Q: The target is a tail fiber assembly protein from Enterobacterales, and the binder is a 91-residue minibinder.

Target sequence: MNNIKNFTLVAPETAEQKQLAASHGVLFLKSDAGDDWYECQKNFRPETVKLMYDKEGIIRSITTKPNAEGHYDVSGFFPENMSVAEVESLPDGVDINGRWLFDGAKIKFREYSEAELHQQAANKRQELIKHSSLQIETLNDAADLGMMSEAEQRLLTRWKTYRVLLNRVDPKDAPDIDWPQPPQ

Starting binder: MKIRVAGWLSEEGNAVIQLRLGDEVATVPFNLKVFKTVEDLAKSVIAFLKSNGREEFAKEFKKLYESKREKAKEFFEAVKKAPPGKKLYLN

A model of the two together, with the target as the first chain:
Amino acid sequence: MNNIKNFTLVAPETAEQKQLAASHGVLFLKSDAGDDWYECQKNFRPETVKLMYDKEGIIRSITTKPNAEGHYDVSGFFPENMSVAEVESLPDGVDINGRWLFDGAKIKFREYSEAELHQQAANKRQELIKHSSLQIETLNDAADLGMMSEAEQRLLTRWKTYRVLLNRVDPKDAPDIDWPQPPQ
Amino acid sequence: MKIRVAGWLSEEGNAVIQLRLGDEVATVPFNLKVFKTVEDLAKSVIAFLKSNGREEFAKEFKKLYESKREKAKEFFEAVKKAPPGKKLYLN
Repeated sequence: MNNIKNFTLVAPETAEQKQLAASHGVLFLKSDAGDDWYECQKNFRPETVKLMYDKEGIIRSITTKPNAEGHYDVSGFFPENMSVAEVESLPDGVDINGRWLFDGAKIKFREYSEAELHQQAANKRQELIKHSSLQIETLNDAADLGMMSEAEQRLLTRWKTYRVLLNRVDPKDAPDIDWPQPPQ
Repeated sequence: MKIRVAGWLSEEGNAVIQLRLGDEVATVPFNLKVFKTVEDLAKSVIAFLKSNGREEFAKEFKKLYESKREKAKEFFEAVKKAPPGKKLYLN
């Protein structure tokens, strides 16, 4: 099972590589062991799943769909500042959303760091505020035009209350945030 | 067998060209600063494929390019102008 580590962009070395770079703009990657990315692709077993992982071990890409012969094609990767490994199978639920590590032998589920949890909460808060603001704008347009029903006025009040509560959420309280519920 | 061609602009400003022929794929970034024209980029795709031992890819790409020259030119120009990461298709 291959695990080829730490591909980086490199200057061309051979006469052919130099010609390709200078005349054709082709870019080259080399692993820490000296493997050329384009040449080493043929060293992977066809039937294995290929994964690309970063310097922290976080899986960033996976060959997800085999061909009719059950083969997985690694040549779709360009592993700049990453490593490429092959495995015989995946654990159930593996994805590329940053929750999964490769440790050199096994695929493992990981916990998000505190900083990652805070950032995720900040992103969620901002998206919910954006959504609520669109709802409020639409209802205010109806009010401005004299077209607002009593039901719409109550809905506007609920959306405004929701947005106020969202603005009071502190992302640093993640994961222990009691998220306000949107109006129905 | 019909070759399929896609491309996108990387965050670093390189043109990443992806070709699919049956179940096989070739993905290669090109430094756009080398090129004067998109015709030069198409020639460079062919040169890389031949140097990489992908003669059938090179043959099929050349055939596609020559048969749809104006559409291919528009495709390569669009890749150069697109927001980074946006995948575009020639066919």

Where do they meet?

A: The target's site includes helical Glu16, Leu20 and His24, the adjoining Gly25, Val26 and Leu27, and a stretch from Asp73 to Asn81. The binder lays its third strand across this surface, with its first helix against target His24. All structures and outcomes here are computed predictions, not laboratory measurements.

Q: Does A26H improve complementarity with the target?

A: No, predicted binding is about the same. On the binder's third strand, Ala26 only grazes target Ser75, whereas histidine rests against it. Binder Val25 gains a backbone hydrogen bond to target Gly76, but binder Ser44 loses one to the backbone of target His24, so gains and losses may cancel. The starting design remains the reference, the best so far, on which each step builds.

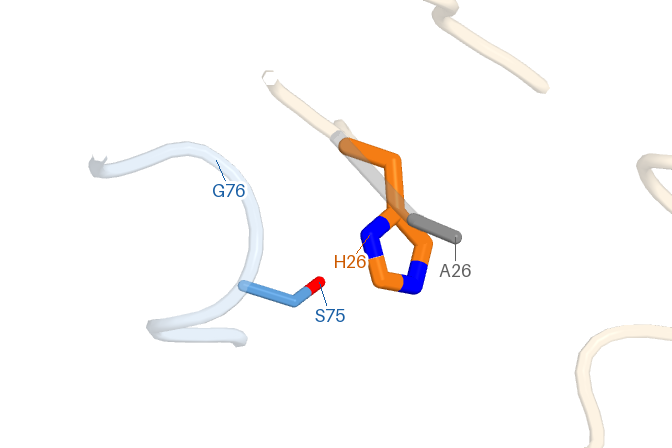
A26H beside target Ser75 and Gly76, with the old side chain gray, the new one orange and target residues blue. Throughout, dashed lines are the polar contacts of just the one model drawn; only those that persist from model to model count as bonds in the text.

Q: Does Q18L leave binding unchanged?

A: No, predicted binding goes down. Gln18, on the binder's second strand, lightly contacts target Gly76, and with leucine the binder cannot be placed reliably. A polar side chain may suit the nearby target backbone better, though such faint contact explains little. Gln18 stays.

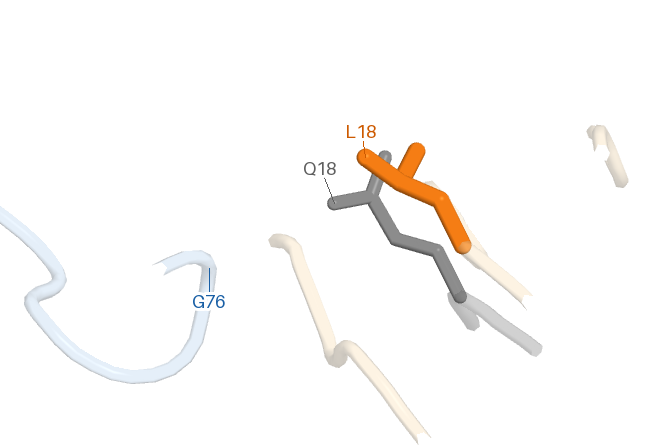
Q18L with target Gly76.

Q: Can I order E24R without worrying about losing binding?

A: Yes, binding is predicted to improve. Old and new side chains alike, on the third strand, only brush target Asp73, but replacing a negative charge with a positive one plausibly suits that acidic neighbor. Binder Thr27 also gains a backbone hydrogen bond with target Ser75, although binder Ser44 loses its bond to the backbone of target His24. This variant becomes the reference.

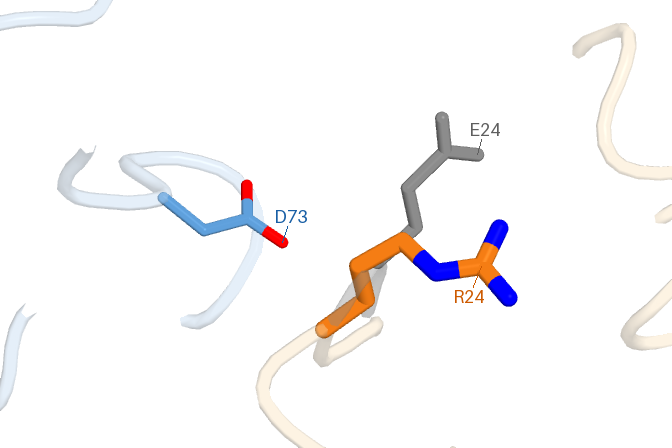
E24R with target Asp73.

Q: Does F35V make for a better fit at the interface?

A: Yes, modelled binding improves greatly. Phe35, in a binder loop, lies against target His24, while the smaller valine just reaches His24 and Gly25. Other binder residues gain contacts: Val34 meets target His24, and Gln18 and Pro29 hydrogen-bond to the backbones of target Gly76 and Leu27, respectively. The bulky ring may keep the surfaces from settling together. The mutation is carried forward.

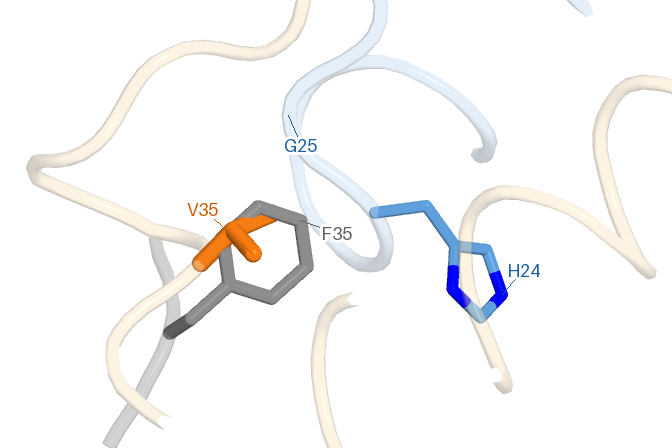
F35V with target His24 and Gly25.

Q: Is binding unaffected by S44N?

A: No, predicted binding falls sharply. Ser44, on the binder's first helix, nestles against target His24 and hydrogen-bonds to both its side chain and its backbone. With asparagine, no dependable arrangement of the complex emerges. The longer amide may be unable to reproduce those bonds, and the reference keeps serine.

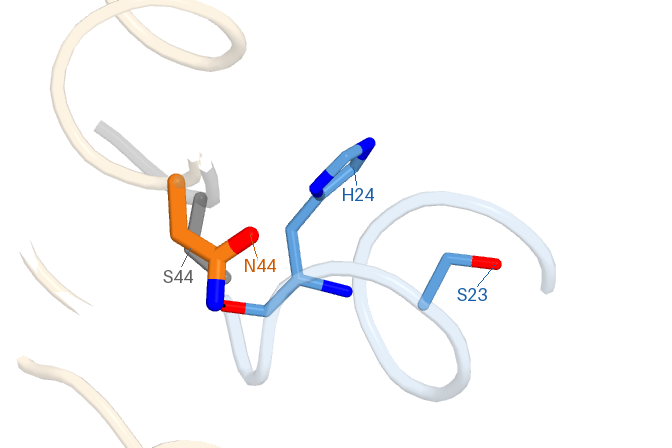
S44N with target Ser23 and His24.

Q: Can I order S44G and expect to keep binding?

A: No, binding is expected to drop. Glycine lacks the hydroxyl, loses serine's hydrogen bonds to target His24, and only skims target His24 and Val26. Farther away, binder Asp23 loses its hydrogen bond to target Asn67. Smallness alone seems insufficient here, and the mutation is set aside.

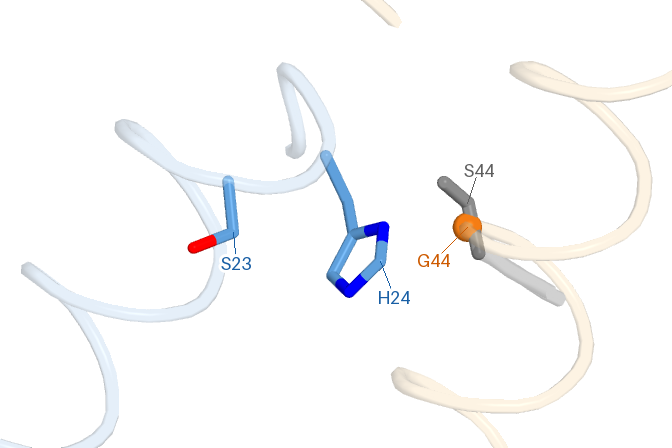
S44G with target Ser23 and His24.

Q: Does P29G improve complementarity?

A: Yes, computed binding improves. Pro29, on the third strand, leans on target Leu27 and Phe78. Glycine gives up that packing but keeps the backbone hydrogen bond with Leu27. Meanwhile, binder Ser10 gains a hydrogen bond to target Glu80, and binder Glu12 meets Glu80 and bonds to target Asn81. Removing the rigid ring may let this edge of the binder move closer. The reference now carries E24R, F35V and P29G.

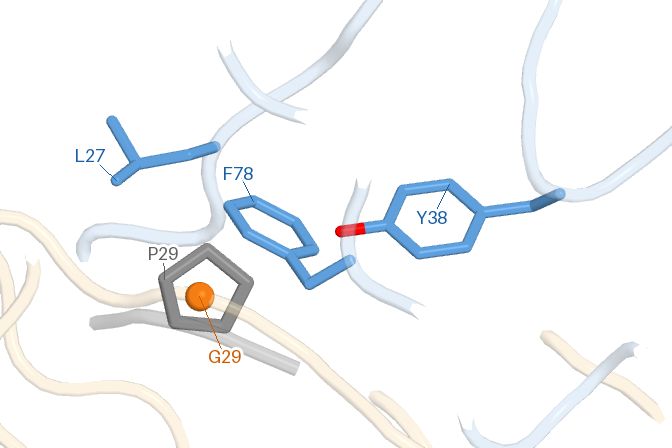
P29G with target Leu27, Tyr38 and Phe78.

Q: Does N31S leave binding as it is?

A: Yes, it is essentially unchanged in the prediction. Binder Asn31, in a loop, sits against target Gly25 and shares a backbone hydrogen bond with it. Serine loses the packing but retains the bond, suggesting that the main chain matters more here. The reference is retained.

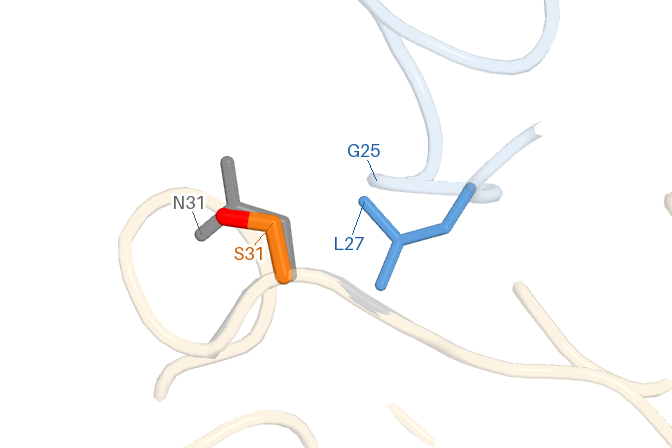
N31S with target Gly25 and Leu27.

Q: Can I order W8H without sacrificing binding?

A: Yes, binding is expected to hold steady. Trp8, on the binder's first strand, has only a glancing contact with target Gly76, and histidine has no consistent partner. The hydrogen bonds from binder Ser10 and Glu12 to target Glu80 and Asn81 disappear, which cautions against crediting them alone for the P29G gain. Trp8 stays.

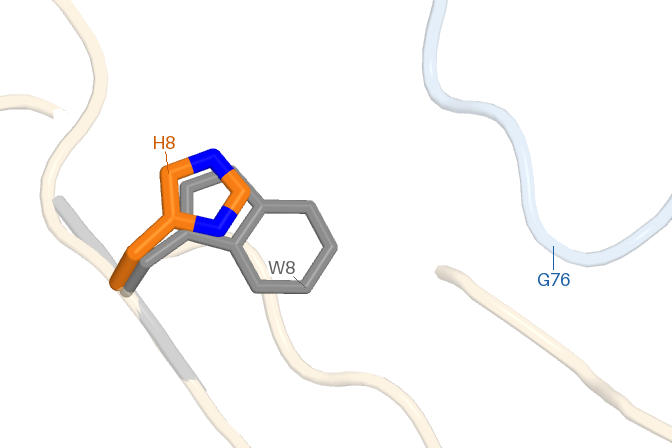
W8H with target Gly76.

Q: Does E12K complement the target better?

A: No, predicted binding hardly moves. The binder's loop residue Glu12 lies against target Glu80, a like charge, while hydrogen-bonding to target Asn81. Lysine removes that mismatch but loses the bond and scarcely reaches Glu80. The effects may offset each other, and the mutation is not kept.

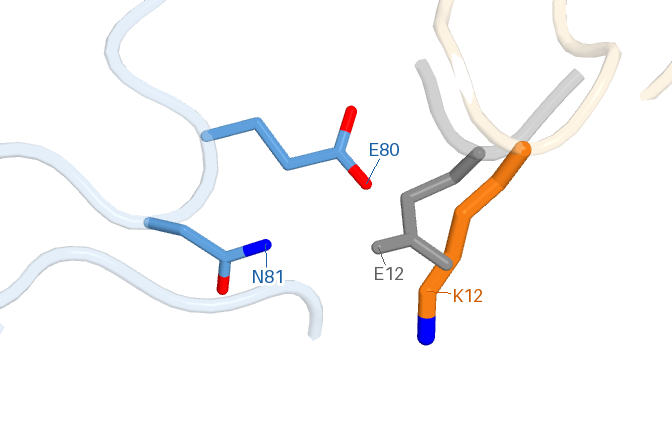
E12K with target Glu80 and Asn81.

Q: Does binding stay the same with A47F?

A: Yes, modelled binding is about the same. Ala47, on the first helix, contacts target His24, and phenylalanine extends to target Leu20 as well. However, binder Ser51 loses its hydrogen bond to target Glu16, perhaps balancing the added hydrophobic contact. The reference keeps alanine.

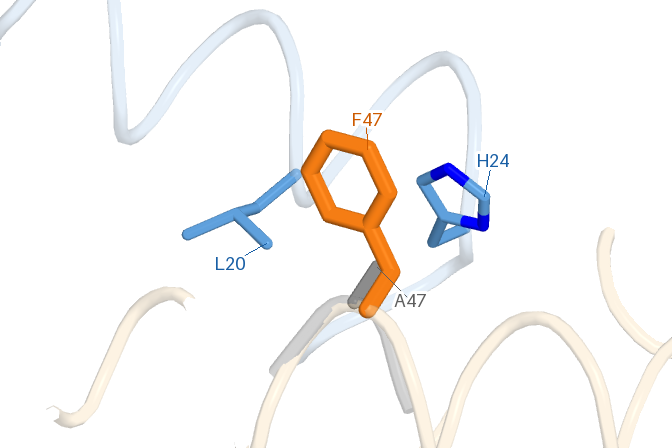
A47F with target Leu20 and His24.

Q: Is S51H safe to order, as far as binding goes?

A: Yes, predicted binding holds. Ser51, on the same helix, hydrogen-bonds to target Glu16 and touches target Leu20. Histidine rests against both without the bond, apparently an even trade. The reference does not change.

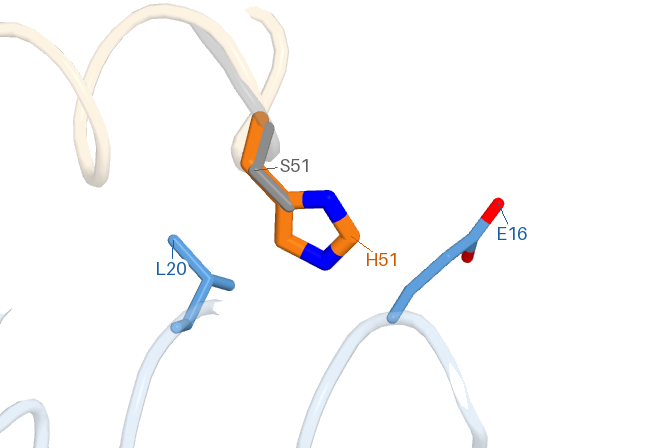
S51H with target Glu16 and Leu20.

Q: Does S44D improve the fit to the target?

A: No, computed binding is about level. Aspartate preserves serine's packing and hydrogen bond with the side chain of target His24, but not the bond to its backbone. Binder Lys43 gains contact with that histidine as binder Val34 loses it. Since similarly sized asparagine fares so poorly, albeit before P29G, the negative charge may help aspartate pair with histidine. Serine stays.

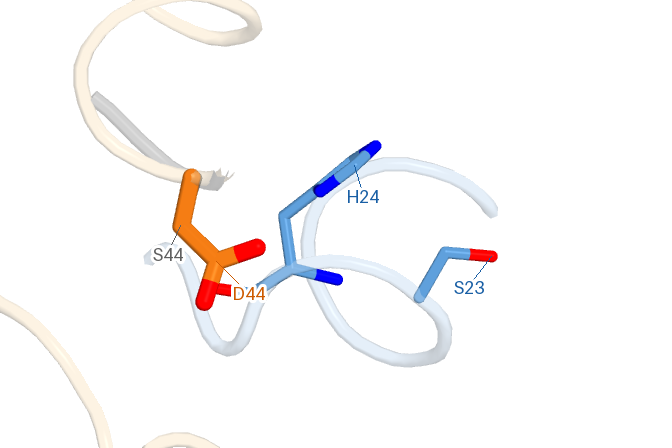
S44D with target Ser23 and His24.

Q: Does S44L leave binding unchanged?

A: No, predicted binding drops steeply. Leucine still touches target His24 but cannot supply serine's hydrogen bonds. Binder Val34 and Ala47 lose contact with that histidine, and binder Ser51 parts from target Leu20. A bulky nonpolar group probably pushes the helix away. The mutation is dropped.

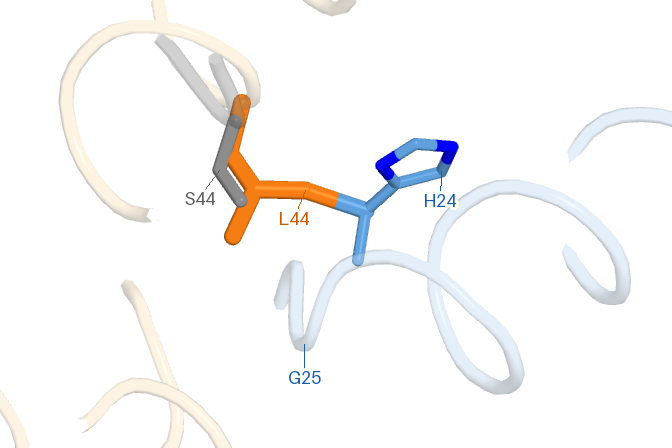
S44L with target His24 and Gly25.

Q: Can I order Y89P without risking binding?

A: Yes, binding is predicted to hold steady. Neither tyrosine nor proline makes lasting contact with the target from this loop near the binder's C-terminus, which likely explains the indifference. Tyr89 is retained.

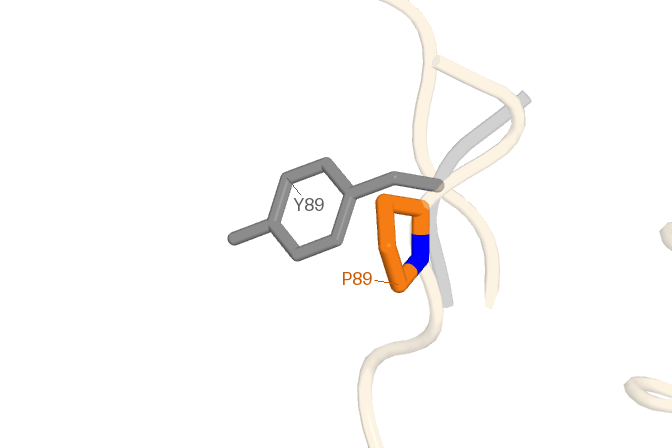
Y89P, with no target residue close enough to be drawn.

Q: Which variant ranks highest overall?

A: The reference carrying E24R, F35V and P29G, whose predicted binding is far better than the starting design's and whose interface is modelled with confidence.

Final binder: MKIRVAGWLSEEGNAVIQLRLGDRVATVGFNLKVVKTVEDLAKSVIAFLKSNGREEFAKEFKKLYESKREKAKEFFEAVKKAPPGKKLYLN

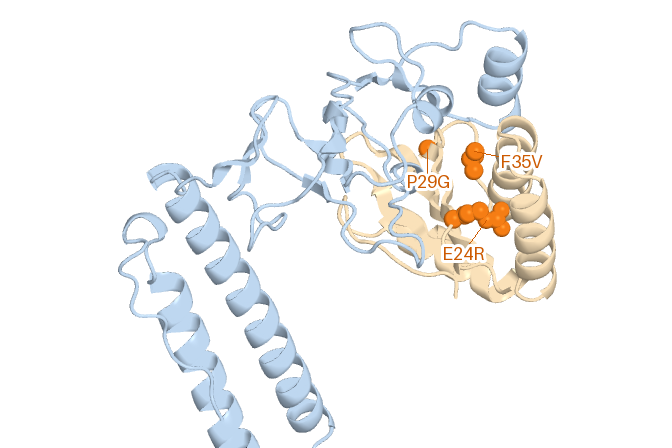
The final complex, with the target pale blue, the binder pale orange and the changes E24R, F35V and P29G marked by orange spheres.

Q: What does this target want from a binder?

A: The predictions favor backbone pairing along the third strand and the following loop: binder Thr27 with target Ser75, binder Gly29 with target Leu27, and binder Asn31 with target Gly25. Hydrophobic contacts accompany it, with binder Phe30 and Phe48 on target Val26 and binder Val16 on target Phe78, though no step tests these side chains.

On the binder, they favor arginine over glutamate at 24, near target Asp73, valine over phenylalanine at 35, glycine over proline at 29, and glutamine over leucine at 18. Position 44 calls for a compact hydrogen-bonding partner for target His24: serine or aspartate serves, while glycine and especially asparagine and leucine are best avoided. Binder positions 8, 12, 26, 31, 47, 51 and 89 tolerate the mutations tried, and larger side chains at 26, 47 or 51 bring no clear predicted gain.